Notebook on a two-helix minibinder against a bacterial GAF domain

The residue that best marks this site is a valine on a helix near the end of the target, because both helices of the starting binder rest against it. The target is a GAF domain-containing protein from Bacteroidales; GAF domains are a widespread family, many of which sense small molecules. Everything below, structures and outcomes alike, was computed from a structural model and not measured, so the effects are likely but unverified.

Target sequence: MESKSQKYNCMLKQAVALMEGENNLVSVLSNISALLHDSFPENFWWAGFYFVKNDELILGPFQGPVACTHIKIGRGVCGTAWKEKRTILVADVEQFPGHIACSTLSRSEIVVPVYVADKVWGVIDIDSTQRSAFDGKDQAGLESLAVVLSEKIKSIPNF

Starting binder: RRHLSPEERRERMRREAEAFRRLVDRVAERLRKDPGPGSERFREALAALQRIAREDEERLARLEQ

The predicted pose of the binder on its target:
């Protein structure tokens, strides 16, 4: 049980179990950030969330070094994922136009939007210190997590 | 750190499998009732989640024989 796909399957089951019965969104996202990091500790150097508020992405719960607190639409990998409403997979952040260097140690990044009611609620943001750390299996696993999160967020009163 | 007995571990696995299936079924029902461009983006993710649920349930069924 060591394939990347098997690790994602296990992580997704653990994520659902951690969310069951919890109605505090900060707690949910804090635990999921820890789970993301613990599942892939070498490549998930920074793992966390930004959510849409007041026409910006606002820093949510995360694991890793300090980060930017506000990101405008279309700015950086996170802002691009929000604007274009799709997963953005970046093999080398130094080659990404408009990259925001919140940390100089980041080399590659994957950002996955989380949708609620056909709107981008926020993004899953994962950074690695290695170039090309993420591939299509990461995209598939994280997009599955985004669906799980979307359903959980909808179930929380007045999130 | 608390260690679970084999029976307690199986019960936890059963509860987790049931929670996972409930979530997956809710997603499937929502997408079925509201088909459109938005629901297409989730189709592959839903299929993957459904596969995980089935595999988990099959594993539990074998352990309970």
């Amino acid at each position: 049980m060591e394939s990347k796909s098997q690790k994602y399957n296990c992580m997704l089951k653990q994520a659902v179990a951690l969310m069951e019965g919890e109605n505090n969104l900060v707690s949910v996202l804090s635990n999921i950030s820890a789970l993301l990091h613990d599942s892939f500790p070498e490549n998930f150097w920074w793992a966390g969330f930004y959510f849409v508020k007041n026409d910006e992405l606002i820093l949510g719960p995360f694991q890793g070094p300090v980060a930017c607190t506000h990101i405008k639409i279309g700015r950086g990998v996170c802002g691009t994922a929000w604007k274009e409403k799709r997963t953005i997979l970046v093999a080398d952040v130094e080659q990404f136009p408009g990259h925001i260097a919140c940390s100089t140690l980041s080399r590659s990044e994957i950002v996955v939007p989380v949708y609620v009611a056909d709107k981008v609620w926020g993004v899953i943001d994962i950074d690695s210190t290695q170039r090309s750390a993420f591939d299509g299996k990461d995209q598939a696993g994280l997009e599955s997590l985004a669906v799980v999160l979307s359903e959980k967020i909808k179930s929380i009163p007045n999130f | 750190r608390r260690h679970l007995s084999p029976e307690e571990r199986r019960e936890r696995m059963r509860r987790e499998a049931e929670a996972f299936r409930r979530l997956v079924d809710r997603v499937a029902e929502r997408l079925r009732k509201d088909p459109g461009p938005g629901s297409e983006r989730f189709r592959e993710a839903l299929a993957a989640l459904q596969r995980i649920a089935r595999e988990d349930e099959e594993r539990l069924a074998r352990l309970e024989q």

That valine is the target's V147. Around it on the target lie S144, V148 and E151 on the same helix, L12, K13 and V16 on a second helix, and Y115 and D118 at the edge. In the starting binder, helix 1 brought F20, L23 and V27 to the greasy patches, with R26 and R30 pairing with the target's E151. Helix 2 brought F42, A45, L49 and I52, with D56 paired to the target's K13 and R41 to its D118. Each mutant below was built on the running best, which at first was this starting binder.

The first mutant was E16F/A45K/I52T. These edits may render the binder much less potent at binding the target than the running best, by prediction. On helix 1, E16 had only grazed the target's A17, and F16 lay against Q14 and A17. On helix 2, K45 gained a salt bridge with the target's E143 but gave up S144, while T52 kept N9 through a hydrogen bond and lost K13. L49 also lost S144 and V148. A plausible reason is that polar side chains replaced nonpolar ones at 45 and 52, though the three edits cannot be separated. The running best stayed as it was.

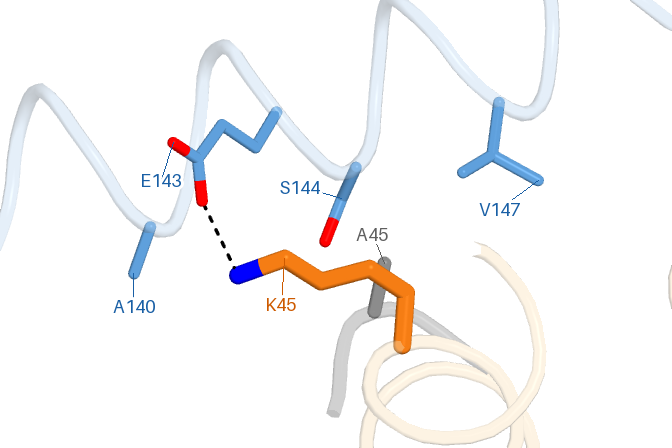
Close-up of A45K, with the old side chain gray, the new one orange and the target's A140, E143, S144 and V147 blue. Here and below, any dashes link polar atoms that lie close in one sampled model; the discussion ignores those that don't recur across predictions.

Next came E16W/R22W/L49A. The predicted outcome of this mutant for engagement of the target was a large loss. In the running best, the binder's R22 on helix 1 paired with the target's E20, and L49 on helix 2 filled the space by S144, V147 and V148. The model gave no dependable placement for the mutant, so its new contacts cannot be read. Alanine is much smaller than leucine and tryptophan carries no charge for E20, which may have contributed. The edits were dropped.

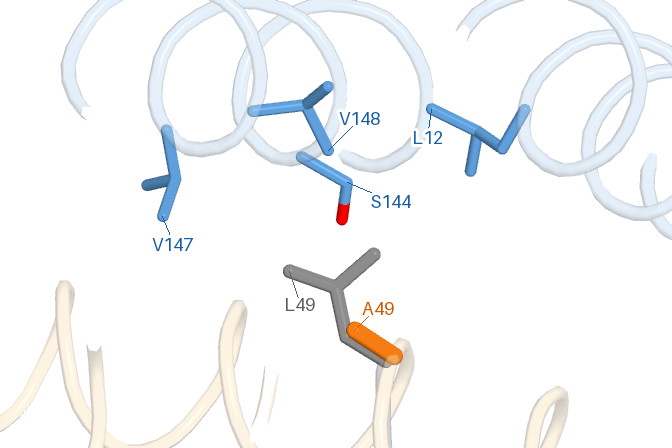
Close-up of L49A, the variant laid onto the earlier design's pose, with the target's L12, S144, V147 and V148.

L23P/R41K/L49M followed. Together these edits likely disfavor complex formation, with a large predicted drop. The binder's L23 sits mid-helix 1 against the target's V16, V148 and E151, while R41, at the start of helix 2, packed on Y115 and paired with D118. Again the modelled complex was too uncertain to show what replaced those contacts. Proline commonly breaks helices, so P23 is a reasonable suspect, but nothing here isolates it. The running best was kept.

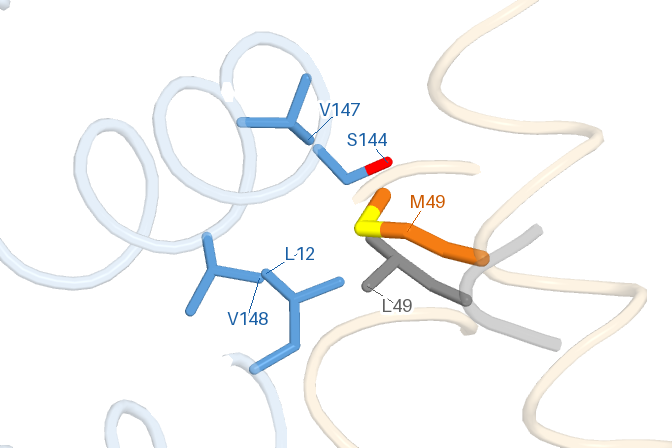
Close-up of L49M, with the target's L12, S144, V147 and V148.

The next mutant was F20Y/L23Q/D56R. If the binder is edited this way, it is predicted to bind the target far less strongly. F20 on helix 1 had rested on the target's L12, K13 and V16, and D56 on helix 2 had held K13 by a salt bridge. The mutant's placement was unreliable, leaving no new contacts to compare. Arginine at 56 would put like charge near K13, a likely cost, although the other two edits also added polarity to a greasy area. None was carried forward.

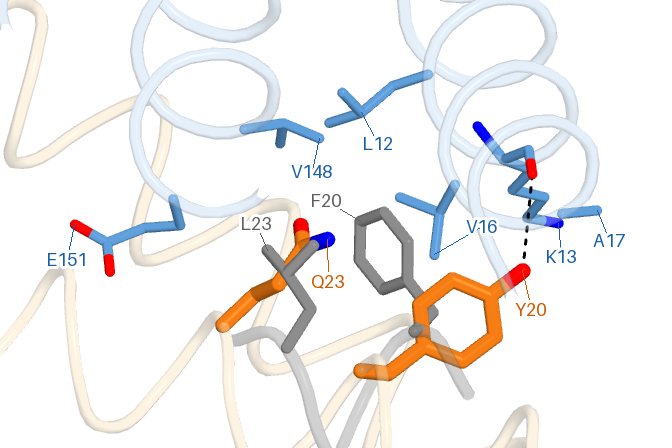
Close-up of F20Y and L23Q, with the target's L12, K13, V16, A17, V148 and E151.

R26H/R41V/A45N was then set against the running best, and its predicted binding to the target was found to be inferior, by a plain margin. H26 still lay on the target's E151 but lost the salt bridge. V41 had no lasting contact where R41 had met Y115 and D118. N45 touched E143 and V147 and made a hydrogen bond to the backbone of S144. The loss of charged pairing at 26 and 41 probably outweighed that bond, with the shares unknown. The running best did not change.

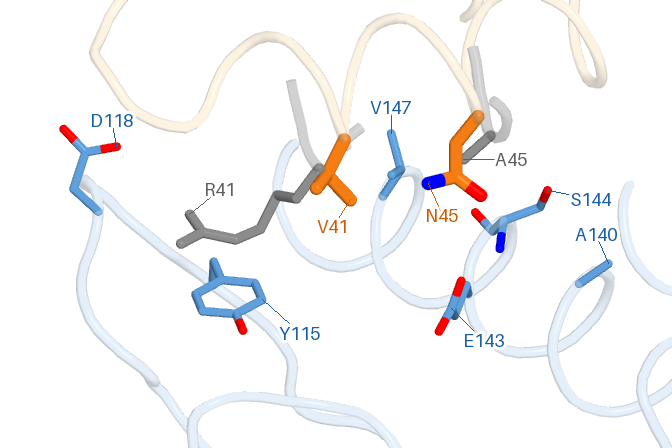
Close-up of A45N and R41V, with the target's Y115, D118, A140, E143, S144 and V147.

V27T was a single edit on helix 1. It may render the binder less potent than the running best at binding the target, a plain predicted loss. V27 had packed on the target's V147 and E151; T27 kept E151 and lost V147. The neighboring R26 also lost its salt bridge with E151. Threonine is close to valine in size but carries a polar hydroxyl, which likely suits V147 less well. Valine stayed.

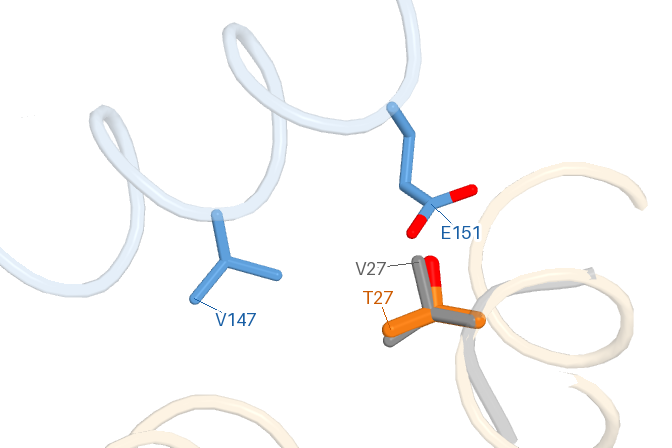
Close-up of V27T, with the target's V147 and E151.

In R22K/R30P/L49R, the predicted outcome for engagement of the target was a large loss. K22 kept the positive charge that R22 had offered to the target's E20. P30 removed the arginine that paired with E151 and lay along K154, and R49 put a charge where leucine had met S144, V147 and V148. With no trustworthy placement, the contacts cannot assign blame; a charge set against valines is one likely problem. The running best stood.

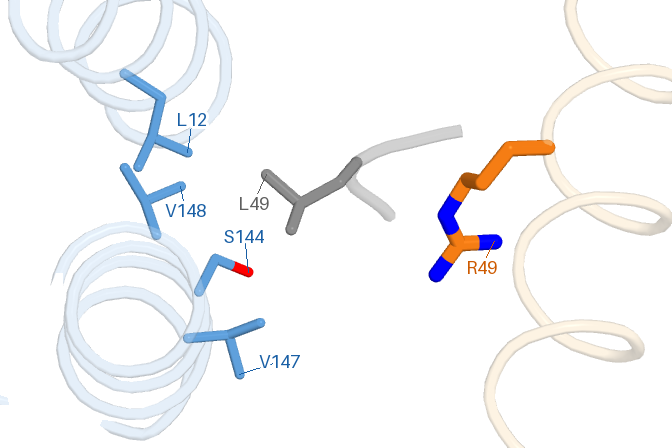
Close-up of L49R, the variant laid onto the earlier design's pose, with the target's L12, S144, V147 and V148.

P37L changed the loop between the two helices. This edit likely favors complex formation, with a plain predicted gain. P37 had made no lasting contact, and L37 just grazed the target's D118. The larger shift was at R41, which left Y115 and D118 and paired with E143 instead, while D34 no longer sat near the like charge of D118. Relief of that repulsion may have helped. P37L was carried forward into the new running best.

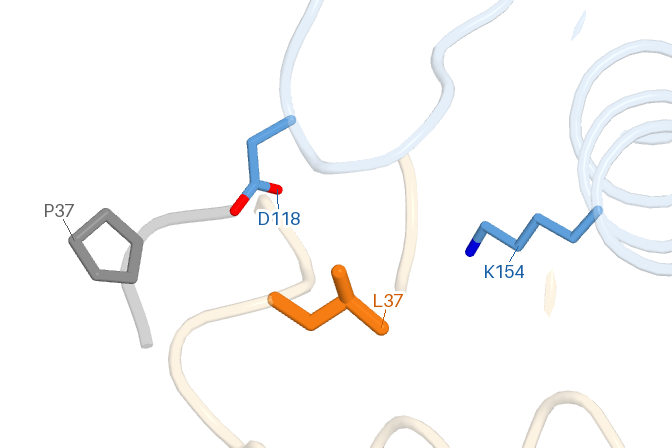
Close-up of P37L, the old binder laid onto the new pose, with the target's D118 and K154.

D56L was tested alone on helix 2. If the binder is edited by D56L, it is predicted to bind the target far less strongly. L56 still lay against the target's K13 but could not pair with its charge. The binder's E55 took up a salt bridge with K13, I52 reached L12 and L37 packed on D118, yet F20 lost L12 and L23 lost V16. Losing the acid at 56 probably mattered, though the contacts do not fully explain so large a drop. Aspartate was kept.

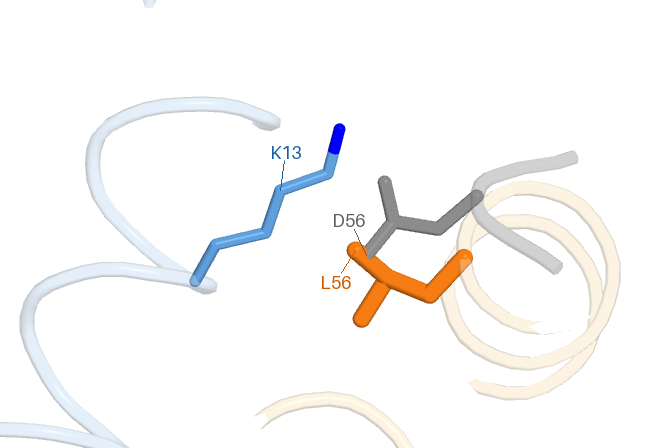
Close-up of D56L, with the target's K13.

R22M/L23F/E55S was set against the running best, and its predicted binding to the target was found to be greatly inferior. M22 lost the pairing with the target's E20, and S55 made no lasting contact where E55 had grazed N9. F23 kept L23's partners, V16, V148 and E151. Elsewhere E16 lost A17, R26 lost its salt bridge with E151, and V27 lost V147. Uncharged methionine cannot replace arginine's pairing with E20, one likely part of a shared cost. The edits were dropped.

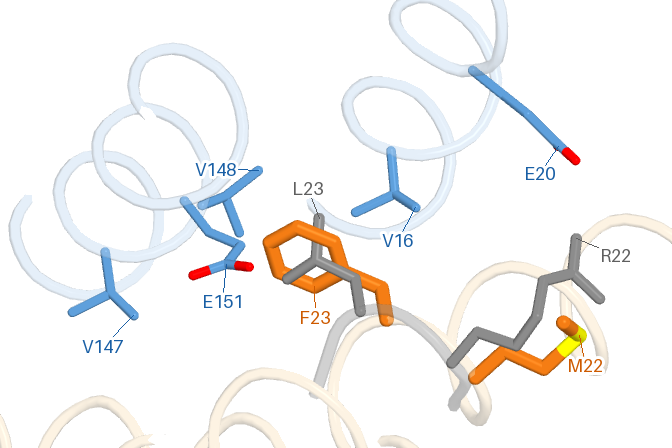
Close-up of L23F and R22M, with the target's V16, E20, V147, V148 and E151.

The next mutant was A19V/F42Q/A48R. These edits may render the binder more potent at binding the target than the running best, a plain predicted gain. V19 kept A19's contact with the target's E20, Q42 kept F42's contact with V147, and R48 only skimmed A140 and S144. The clearer change was in the loop, where L37 now packed on K85 and Y115 and its backbone hydrogen-bonded to D118. F20 lost L12 and L23 lost E151. The contacts do not show which edit helped, so credit stays with the set. All three were carried forward.

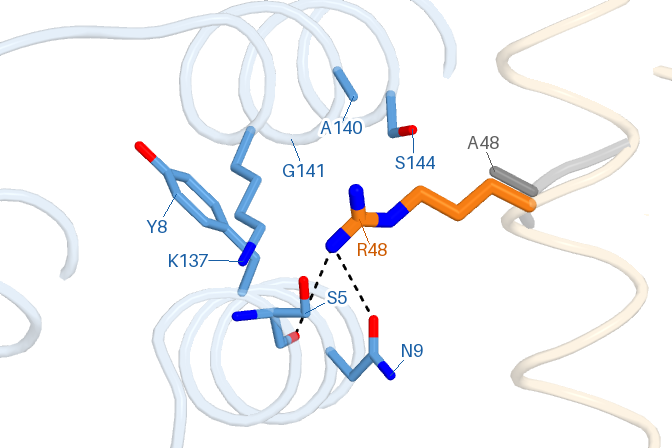
Close-up of A48R, with the target's S5, Y8, N9, K137, A140, G141 and S144.

A45Y came alone. Its predicted outcome for engagement of the target was a large loss. A45 on helix 2 had packed on the target's S144 and V147; Y45 kept V147, gained packing and a hydrogen bond with E143, and lost S144. The loop suffered too, as L37 lost D118, including the backbone hydrogen bond, and K119. Tyrosine is far bulkier than alanine and probably upset a close fit. Alanine stayed.

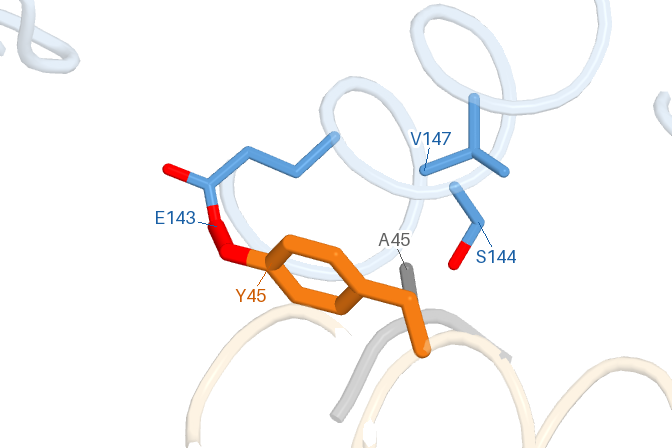
Close-up of A45Y, with the target's E143, S144 and V147.

F20W/L37I/A45T followed. Together these edits likely disfavor complex formation, by a plain predicted margin. W20 held the target's K13 and V16 and added L12, and T45 kept both of A45's partners. I37 kept Y115, D118 and K119 but lost K85. Nearby, L23 exchanged V16 for E151, R26 lost its packing on E151, and L49 lost S144. Small losses around the edits may explain the result, but no single edit can be blamed. The running best was retained.

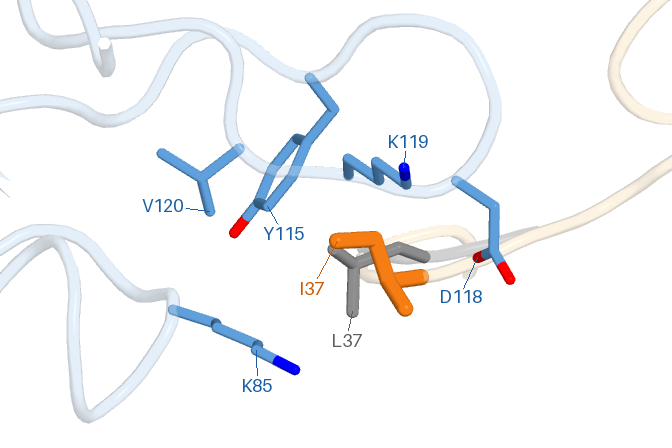
Close-up of L37I, with the target's K85, Y115, D118, K119 and V120.

L23M was a single edit on helix 1. If the binder is edited by L23M, it is predicted to bind the target about as strongly. M23 kept the target's V16 and V148 and added E151. Both side chains are nonpolar and similar in size, which likely explains the tie. Leucine remained in the running best.

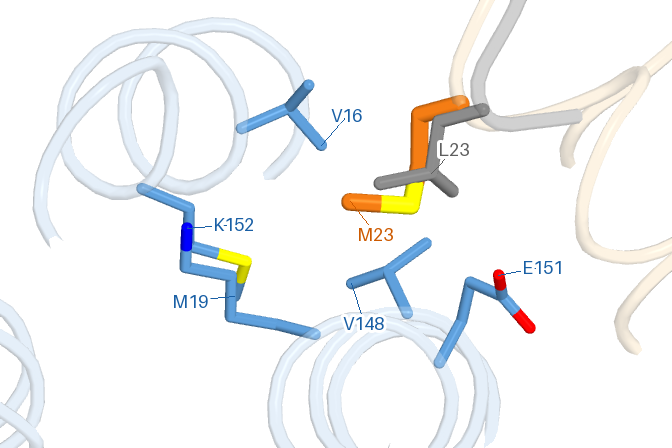
Close-up of L23M, with the target's V16, M19, V148, E151 and K152.

F20W/Q42R/D56Q was set against the running best, and its predicted binding to the target was found to be far inferior. F20 had packed on the target's K13 and V16, Q42 on V147, and D56 had paired with K13. The mutant's modelled placement was too unsure to supply new contacts. Glutamine has no charge with which to hold K13, a likely contributor, but the three edits came together. None was kept.

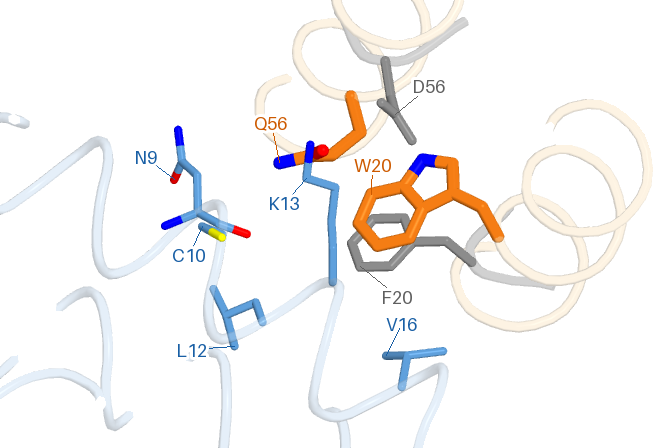
Close-up of F20W and D56Q, the variant laid onto the earlier design's pose, with the target's N9, C10, L12, K13 and V16.

R30S was tested alone near the end of helix 1. It may render the binder equally potent at binding the target, relative to the running best, by prediction. R30 had paired with the target's E151 while sitting close to the like charge of K154. S30 gave up that salt bridge and formed hydrogen bonds with both residues, and F20 regained L12 and L23 regained E151. Losing both an attraction and a repulsion may have balanced out. Arginine stayed.

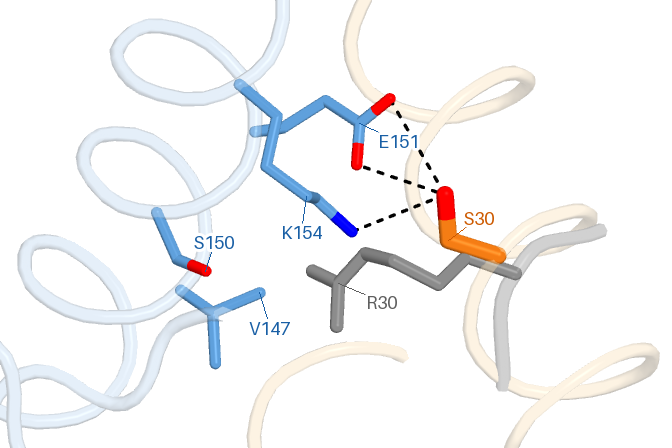
Close-up of R30S, with the target's V147, S150, E151 and K154.

L4M altered the loop ahead of helix 1. Its predicted outcome for engagement of the target was no change. Neither L4 nor M4 made any lasting contact with the target, which fits the result. The running best kept leucine.

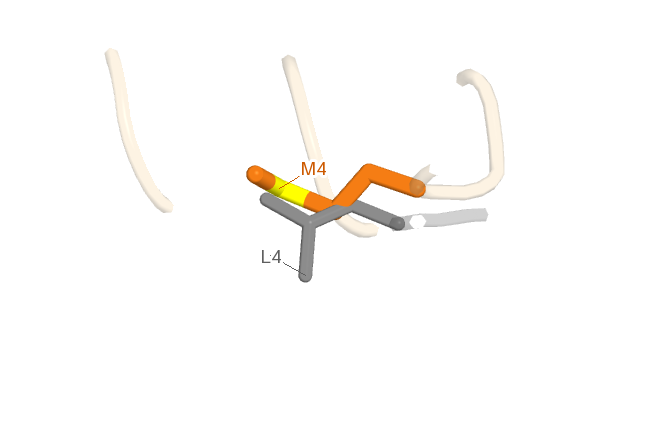
Close-up of L4M, where no target residue is close enough to be drawn.

The last mutant was E8Q/V27I/R30S. Together these edits likely leave complex formation unaffected. Position 8 touched nothing before or after. I27 kept the target's V147 and E151 and added V148, while S30 replaced the salt bridge to E151 with a hydrogen bond. Isoleucine is as nonpolar as valine, so it probably suits this patch equally well. The edits were not carried forward.

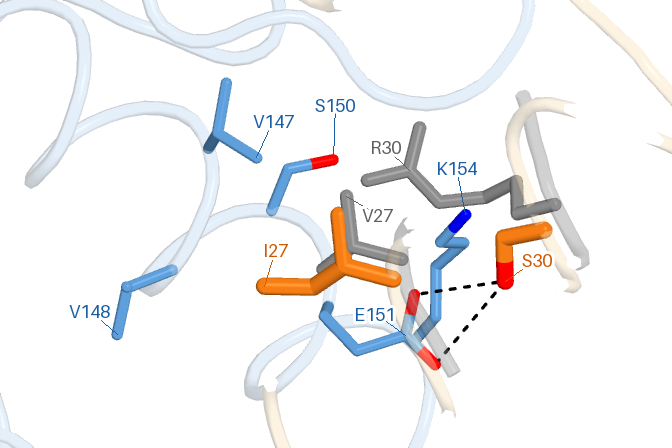
Close-up of V27I and R30S, with the target's V147, V148, S150, E151 and K154.

The overall best was therefore the starting binder with P37L/A19V/F42Q/A48R, and its predicted improvement over the start was large.

Final binder: RRHLSPEERRERMRREAEVFRRLVDRVAERLRKDPGLGSERQREALARLQRIAREDEERLARLEQ

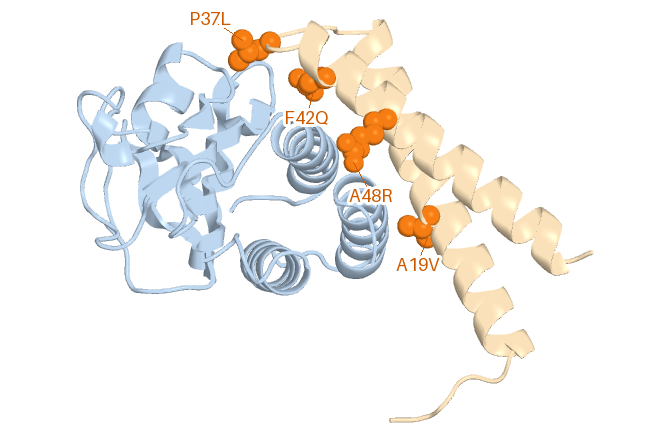
The whole final complex, with the target pale blue, the binder pale orange and the side chains that differ from the start shown as orange spheres.

For this target, the predictions favor a nonpolar core on the binder facing the valines V16, V147 and V148. Position 27 wants an aliphatic side chain: valine served, isoleucine was tolerated alongside R30S, and threonine alone weakened the design. Position 23 accepted leucine or methionine. Phenylalanine at 20 and leucine at 49 are the safer choices, but their replacements were tried only in groups, so that advice is tentative.

Position 45 favors small alanine, since tyrosine alone cost a great deal; lysine, asparagine and threonine appeared only in losing groups. Position 56 favors aspartate opposite the target's K13, since leucine alone was strongly unfavorable. In the loop, leucine at 37 was favored over proline, and it came to rest by the target's K85, Y115, D118 and K119.

Arginine at 26 suits the target's E151, and arginine at 22 suits E20, though neither was tested alone. Position 30 is more forgiving, as serine matched arginine. V19, Q42 and R48 are best kept as a set, because their separate effects are unknown. The predictions advise against bulk at 45 and against losing the acid at 56 or the aliphatic side chain at 27. They also give reason for caution about polar or charged groups facing the valines, and about proline within the helices.